The site on this plasmid stabilization protein from Myxococcota posed a problem of mixed chemistry. Valines and leucines offered nonpolar surface to cover, but they lay among arginines, lysines and other polar groups that are costly to strip of water without a partner. A 79-residue helical minibinder had to accommodate both.

Target sequence: MRVVVLDEADAELTAAADWYEQEREGLGDDLLAETDRVLNAIASSPTTWPLVPGSKVVRRFLFTRFPYVAYFVIRDEHALVLAFGHTSRRPGYWRNRLK

Starting binder: DKLEKQVKKLLKRLESPNGNLGKSDLDIEIFAWRQLAEHYGKKIVKLQKEKGENSEEFKKYRKIFEKEVKELEKLLKKQ

Structure prediction before any mutation:
Amino acid sequence: MRVVVLDEADAELTAAADWYEQEREGLGDDLLAETDRVLNAIASSPTTWPLVPGSKVVRRFLFTRFPYVAYFVIRDEHALVLAFGHTSRRPGYWRNRLK
Amino acid sequence: DKLEKQVKKLLKRLESPNGNLGKSDLDIEIFAWRQLAEHYGKKIVKLQKEKGENSEEFKKYRKIFEKEVKELEKLLKKQ
């Protein structure tokens, strides 16, 4: 399974990692390391993760160490990551990216 | 570059006519298929420049791009 990350999602991740690194040395790297584990889990078992309420196509993966959620869809042999959102944001905030 | 211009022209023709993508599951599906087609369009343009159109890598990803475009076309006709 191939994973493709939307440019806006990648920017979110970069910004989050920068913010955590300013909070504590190495913490941004820890976020990126967990992101890699999340993307690998999605690629290995793409359809086992819960759907977002109200959608039949968008799935979510909750991070374990950080208050972040990966939102993604599965199409053909691909997972497209739409967003890496902080858990405090509205669950559908990323929908504005789809214009 | 001819390929780059052809890819851009093709993807522009396949834009959603209503402009309200992201509202429904169908809109999300169209967006996702389009993003995959754009991703592979950029990839084959880069591979043509770096390795040439006769390379096995270019040919492989060109087939993926063409499949993504055909699937997007089918989905848009169902709107």

All structures were predicted, and each outcome came from comparing computed interfaces, with nothing measured. Each step made one or more swaps in the parent sequence, meaning the best binder so far. At the start, the binder's second helix lay along the site, with further contacts from the preceding loop and the third helix.

Step 1. With E29L in place, the target was predicted to be engaged far worse than by the parent sequence. Binder E29, on the second helix, had rested against target V57 and R75 and formed a salt bridge with the arginine. The variant had no reliable placement on the target. Leucine could suit the valine but cannot pair with a positive charge, which probably mattered more.

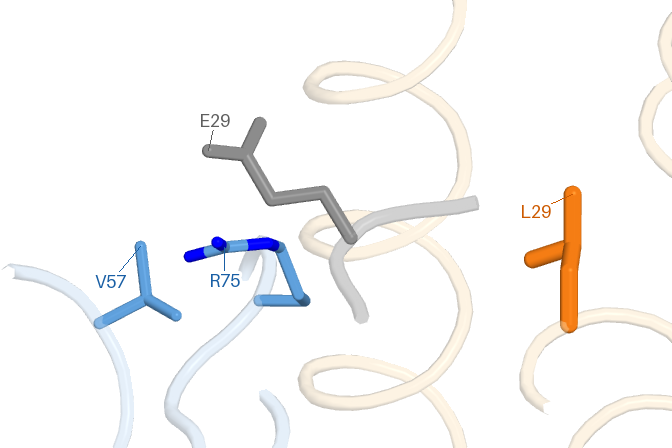
E29L on the parent's pose near target V57 and R75, with the old side chain gray, the new one orange and target residues blue. Here and below, any dashes link polar atoms that lie close in one sampled model; a bond that most other predictions lack is treated as absent in the text.

Step 2. Introduced into the second helix, D25Q was a large setback for predicted binding. Binder D25 had fitted against the target loop from S55 to V57, hydrogen bonding to S55 and the backbone of K56. With glutamine, the binding mode became uncertain. A short carboxylate is a good acceptor for hydroxyl and backbone NH groups, and the longer, neutral amide may have matched them poorly.

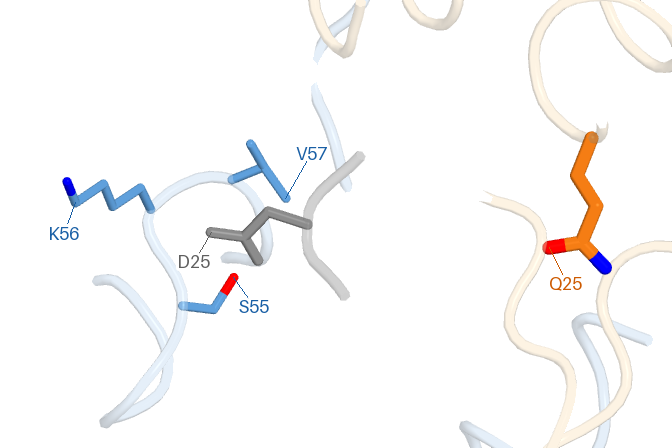
D25Q on the parent's pose, beside target S55, K56 and V57.

Step 3. With E68N, the binder was expected to bind much less tightly. Binder E68, on the third helix, had sat near the like charge of target D76, so a neutral residue might have relieved repulsion. Instead, no dependable complex emerged, a result the parent's contacts did not explain.

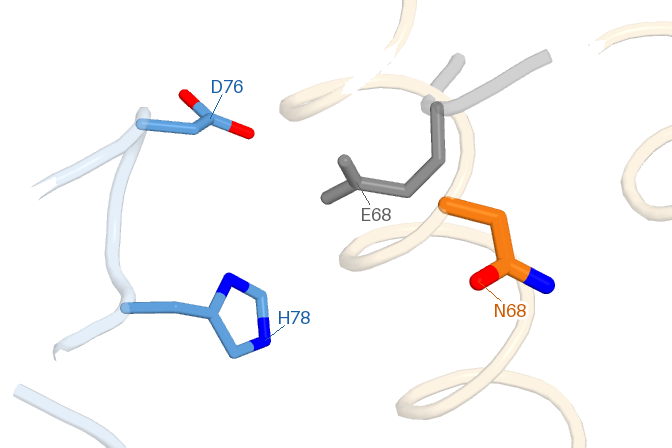
E68N on the parent's pose, near target D76 and H78.

Step 4. With E68H in place, modelled engagement fell far below that of the parent sequence. Histidine also removed the negative charge near target D76, and it too left the binder's position unresolved. The glutamate apparently contributed something that its proximity to another acid did not reveal.

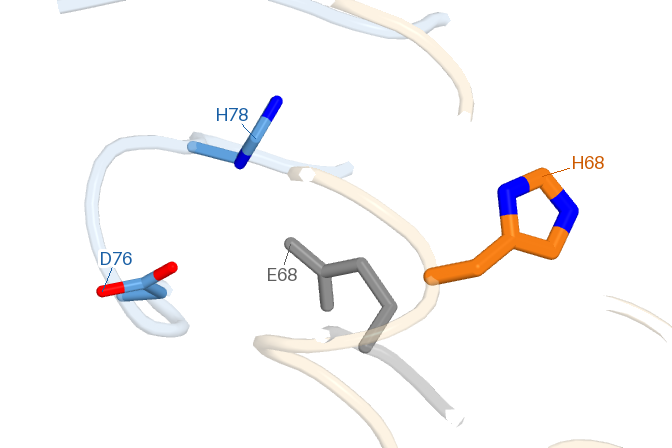
E68H on the parent's pose, with target D76 and H78.

Step 5. The swap K67L, also on the third helix, was a major setback for computed binding. Binder K67 had formed a salt bridge with target D76, and the leucine variant could not be placed with confidence. Leucine offered hydrocarbon without the terminal amine, suggesting that the charge was the useful part of this lysine.

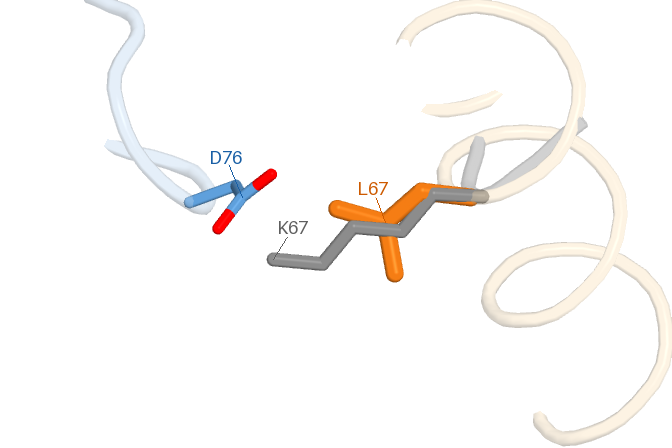
K67L on the parent's pose, next to target D76.

Step 6. With D25N, the binder was expected to hold the target far less tightly. Asparagine is nearly the same size as aspartate, yet the hydrogen bonds to target S55 and the K56 backbone gave way to an ill-defined complex. Extra length alone therefore seemed unlikely to explain D25Q. Both amides lacked the negative charge, and both replaced an acceptor oxygen with a donor group.

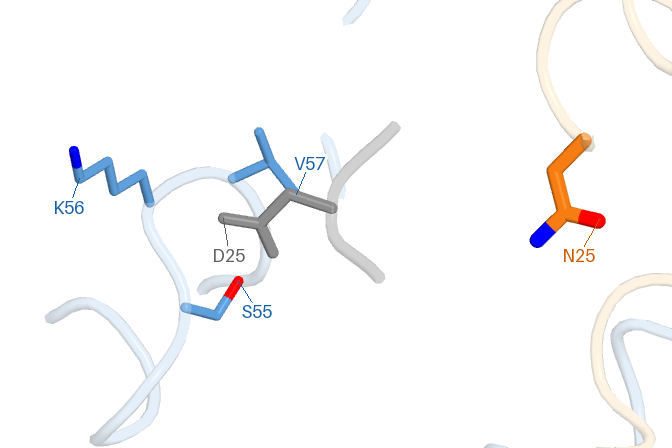
D25N on the parent's pose, against target S55, K56 and V57.

Step 7. With L21N and K23E in place, the target was predicted to be engaged better than by the parent sequence, and both swaps were carried forward. They lay in the binder loop before the second helix. Binder L21 had grazed target R95 and L98, whereas N21 grazed R95 and K99; binder position 23 only brushed R95 before and after. Elsewhere, binder I28 gained contact with target L98.

A more polar, more negative loop may have suited this basic stretch of the target. The direct contacts were slight, however, and neither swap could be credited separately.

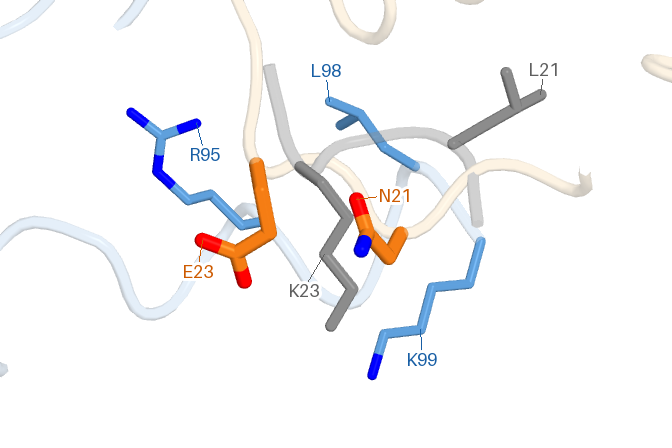
L21N and K23E, near target R95, L98 and K99.

Step 8. Introduced together into the new parent sequence, E29Y and H39V were a severe setback for predicted binding. On the binder's second helix, E29 had contacted target V57 and paired with R75, while H39 had leaned on target V4. No trustworthy arrangement was found for the variant. Losing the salt bridge was a plausible cause, as with E29L, and the effect of H39V remained unknown.

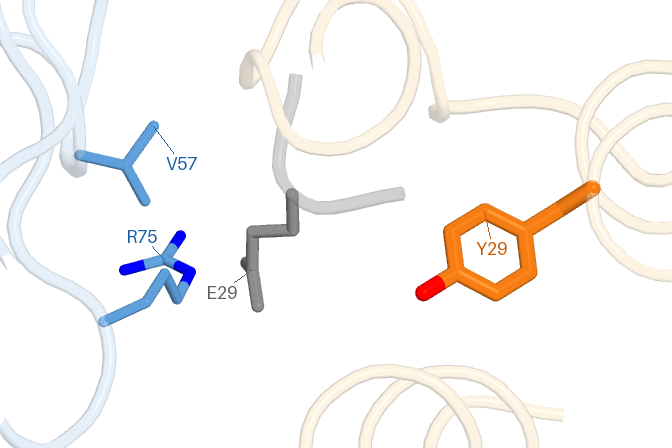
E29Y on the parent's pose, beside target V57 and R75.

Step 9. With Y40R and E68M, much weaker binding was expected. Binder Y40, on the second helix, had lain against target H78 and hydrogen bonded to it and to target R2, while binder E68 had only skimmed H78. The variant had no settled orientation. An arginine near target R2 could have been repelled, but other replacements of E68 had fared badly alone, so either swap might have been responsible.

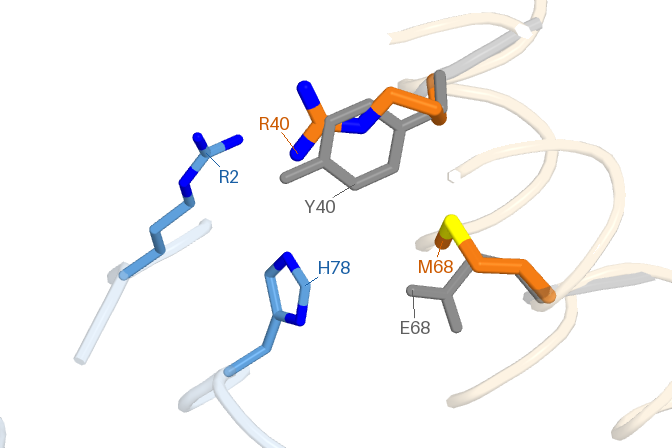
Y40R and E68M on the parent's pose, with target R2 and H78.

Step 10. With N21E and E29D in place, the modelled target was engaged worse than by the parent sequence, and the binder shifted. Binder N21 had brushed target R95 and K99, but E21 found no consistent partner. Where binder E29 had reached target V57 and R75, D29 sat against S55 and hydrogen bonded to it and to the K56 backbone, interactions that binder D25 lost.

New contacts of binder F31, W33 and L36 with target W94, V57 and V73, respectively, did not compensate. The shorter acid appeared to take over the role of D25 at the expense of the salt bridge, although its effect was not isolated from N21E.

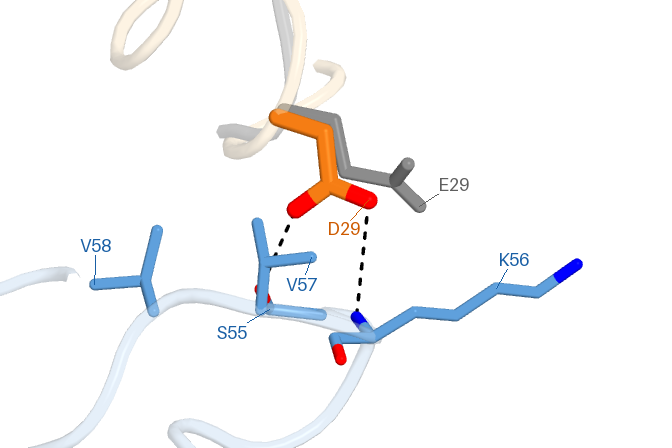
E29D with the old binder laid onto the new pose, near target S55, K56, V57 and V58.

Step 11. In the second helix, I28T was a large setback for computed binding. Binder I28 had nestled among target V57, V58, W94 and L98, and the threonine variant lacked a credible docking position. Threonine keeps the branched shape but is smaller and carries a hydroxyl, probably a poor fit for this nonpolar patch.

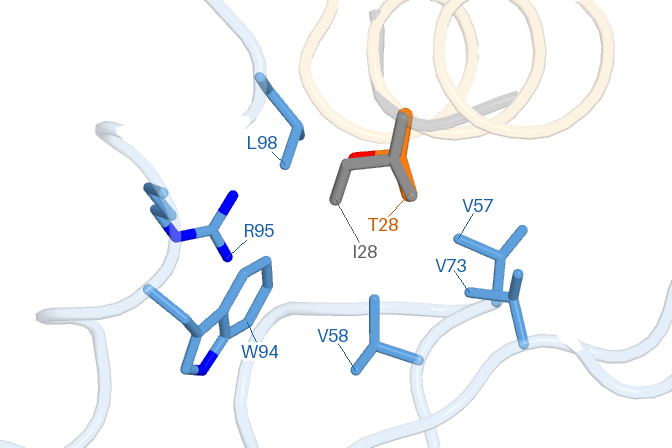
I28T on the parent's pose, among target V57, V58, V73, W94, R95 and L98.

Step 12. With E29I, the binder was expected to bind far less tightly. The parent's glutamate had touched target V57 and bridged to R75, whereas isoleucine gave no reliable complex. Together with the leucine and tyrosine variants, this suggested that hydrophobic bulk could not stand in for the charge pair.

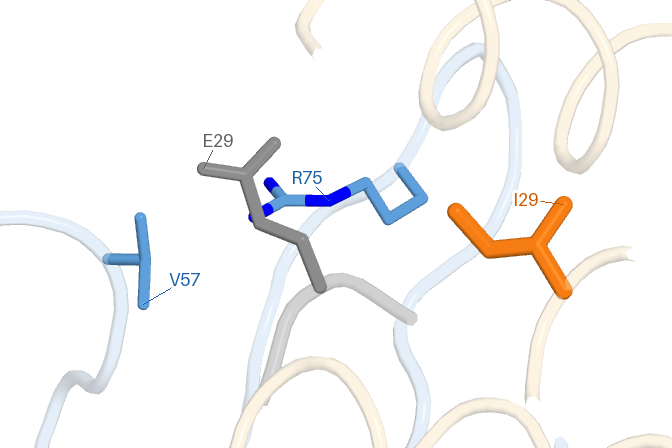
E29I on the parent's pose, near target V57 and R75.

Step 13. With Y61T in place, the target was predicted to be engaged about as well as by the parent sequence, which was retained. Binder Y61, on the third helix, had rested on target R2, while T61 made no persistent contact. That interaction seemed to contribute little.

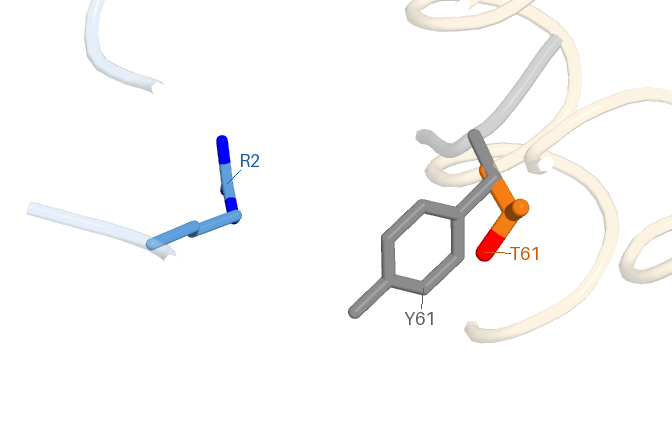
Y61T, beside target R2.

Step 14. Introduced again, now alongside N21 and E23, D25Q was a major setback for modelled binding. Binder D25 had still lain along target S55 to V57, hydrogen bonded to S55 and the K56 backbone, and glutamine again left the placement in doubt. The altered binder loop evidently had not made the aspartate dispensable.

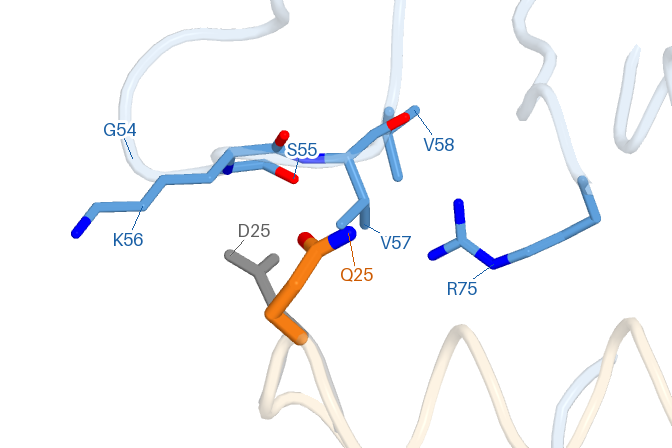
D25Q on the parent's pose, with target G54 through V58 and R75.

Step 15. With W33E, the binder was expected to bind much more tightly, and this variant became the parent sequence. Binder W33, on the second helix, had lain against target R75 and D76; E33 instead formed a salt bridge with R75. Binder A32 and L36 gained contact with that arginine, while binder E29 lost its close packing there but kept its salt bridge.

Target R75 was now paired with glutamates one helical turn apart. The added charge probably complemented it better than the indole had, and removing the large ring may have let neighboring side chains settle closer.

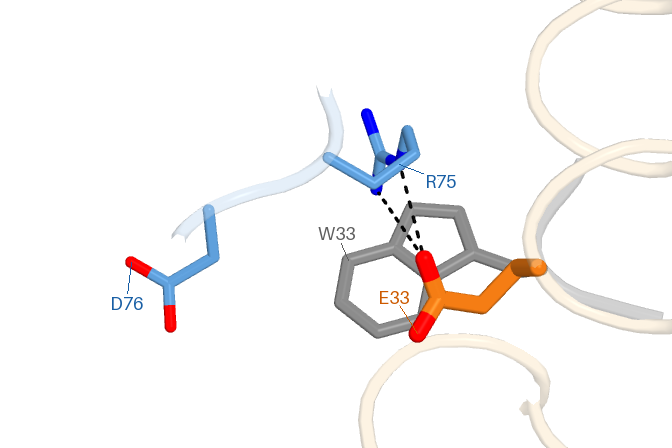
W33E, near target R75 and D76.

Step 16. With D25K and I28E in place, predicted engagement was far worse than for the new parent sequence. Binder D25 had hydrogen bonded to target S55 and the K56 backbone, and binder I28 had covered target V57, V58, W94 and L98. The variant could not be positioned reliably. One swap put a donor where an acceptor had been and the other put a charge against nonpolar surface, so either could have been enough.

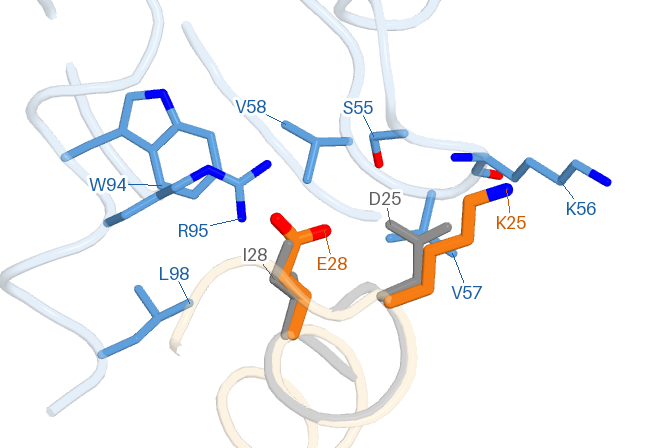
D25K and I28E on the parent's pose, with target S55 through V58, W94, R95 and L98.

Step 17. Introduced into the second helix, L36H was a severe setback for predicted binding. Binder L36 had fitted among target V4, R75 and H78, and histidine yielded no well-defined complex. Its flat, polar ring was probably unable to fill that space as leucine had.

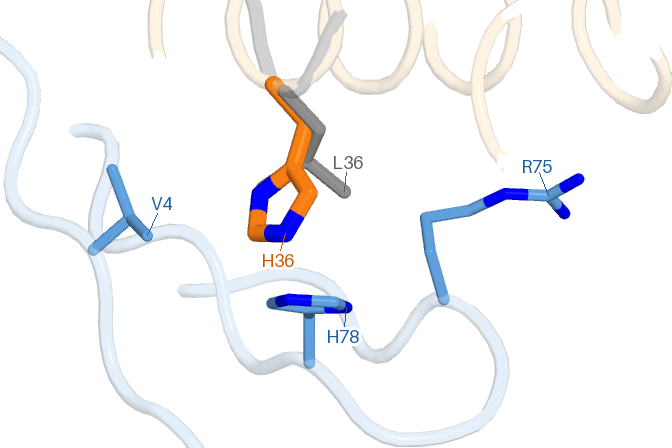
L36H on the parent's pose, among target V4, R75 and H78.

The best design overall carried L21N, K23E and W33E. Its computed binding was far better than that of the start, and its interface was predicted with confidence.

Final binder: DKLEKQVKKLLKRLESPNGNNGESDLDIEIFAERQLAEHYGKKIVKLQKEKGENSEEFKKYRKIFEKEVKELEKLLKKQ

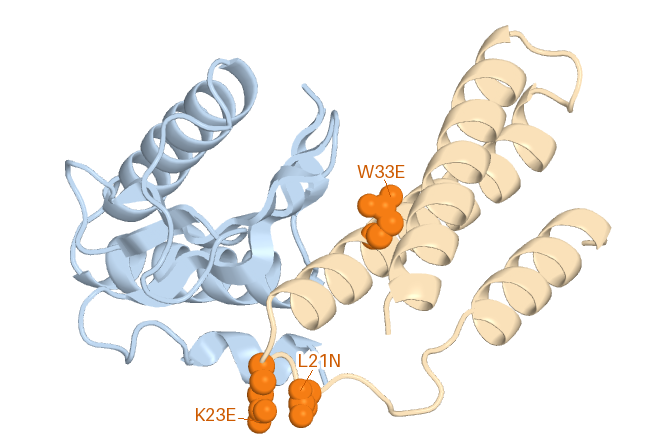
The whole final complex, with the target pale blue, the binder pale orange and the side chains from L21N, K23E and W33E as orange spheres.

Against this target, the predictions favored a helix that interleaved acids with nonpolar side chains. They preferred aspartate at binder position 25, facing target S55 and the K56 backbone, and glutamates at binder positions 29 and 33, facing target R75. Aliphatic side chains were favored at binder position 28, against target V57, V58, W94 and L98, and at 36, among target V4, R75 and H78. Binder F31 covered target L6, L82, R97 and L98 but was never varied, and binder H39 and Y40 were never changed alone.

Around that helix, the predictions favored keeping binder K67 opposite target D76 and keeping binder E68, which hydrogen bonded to target H78 in the final model. They also preferred N21 with E23 in the binder loop, while binder position 61 tolerated threonine. They disfavored neutral replacements at binder positions 25, 29, 67 and 68, polar side chains at 28 and 36, and a bulky tryptophan at 33, where an acid could reach the target's arginine.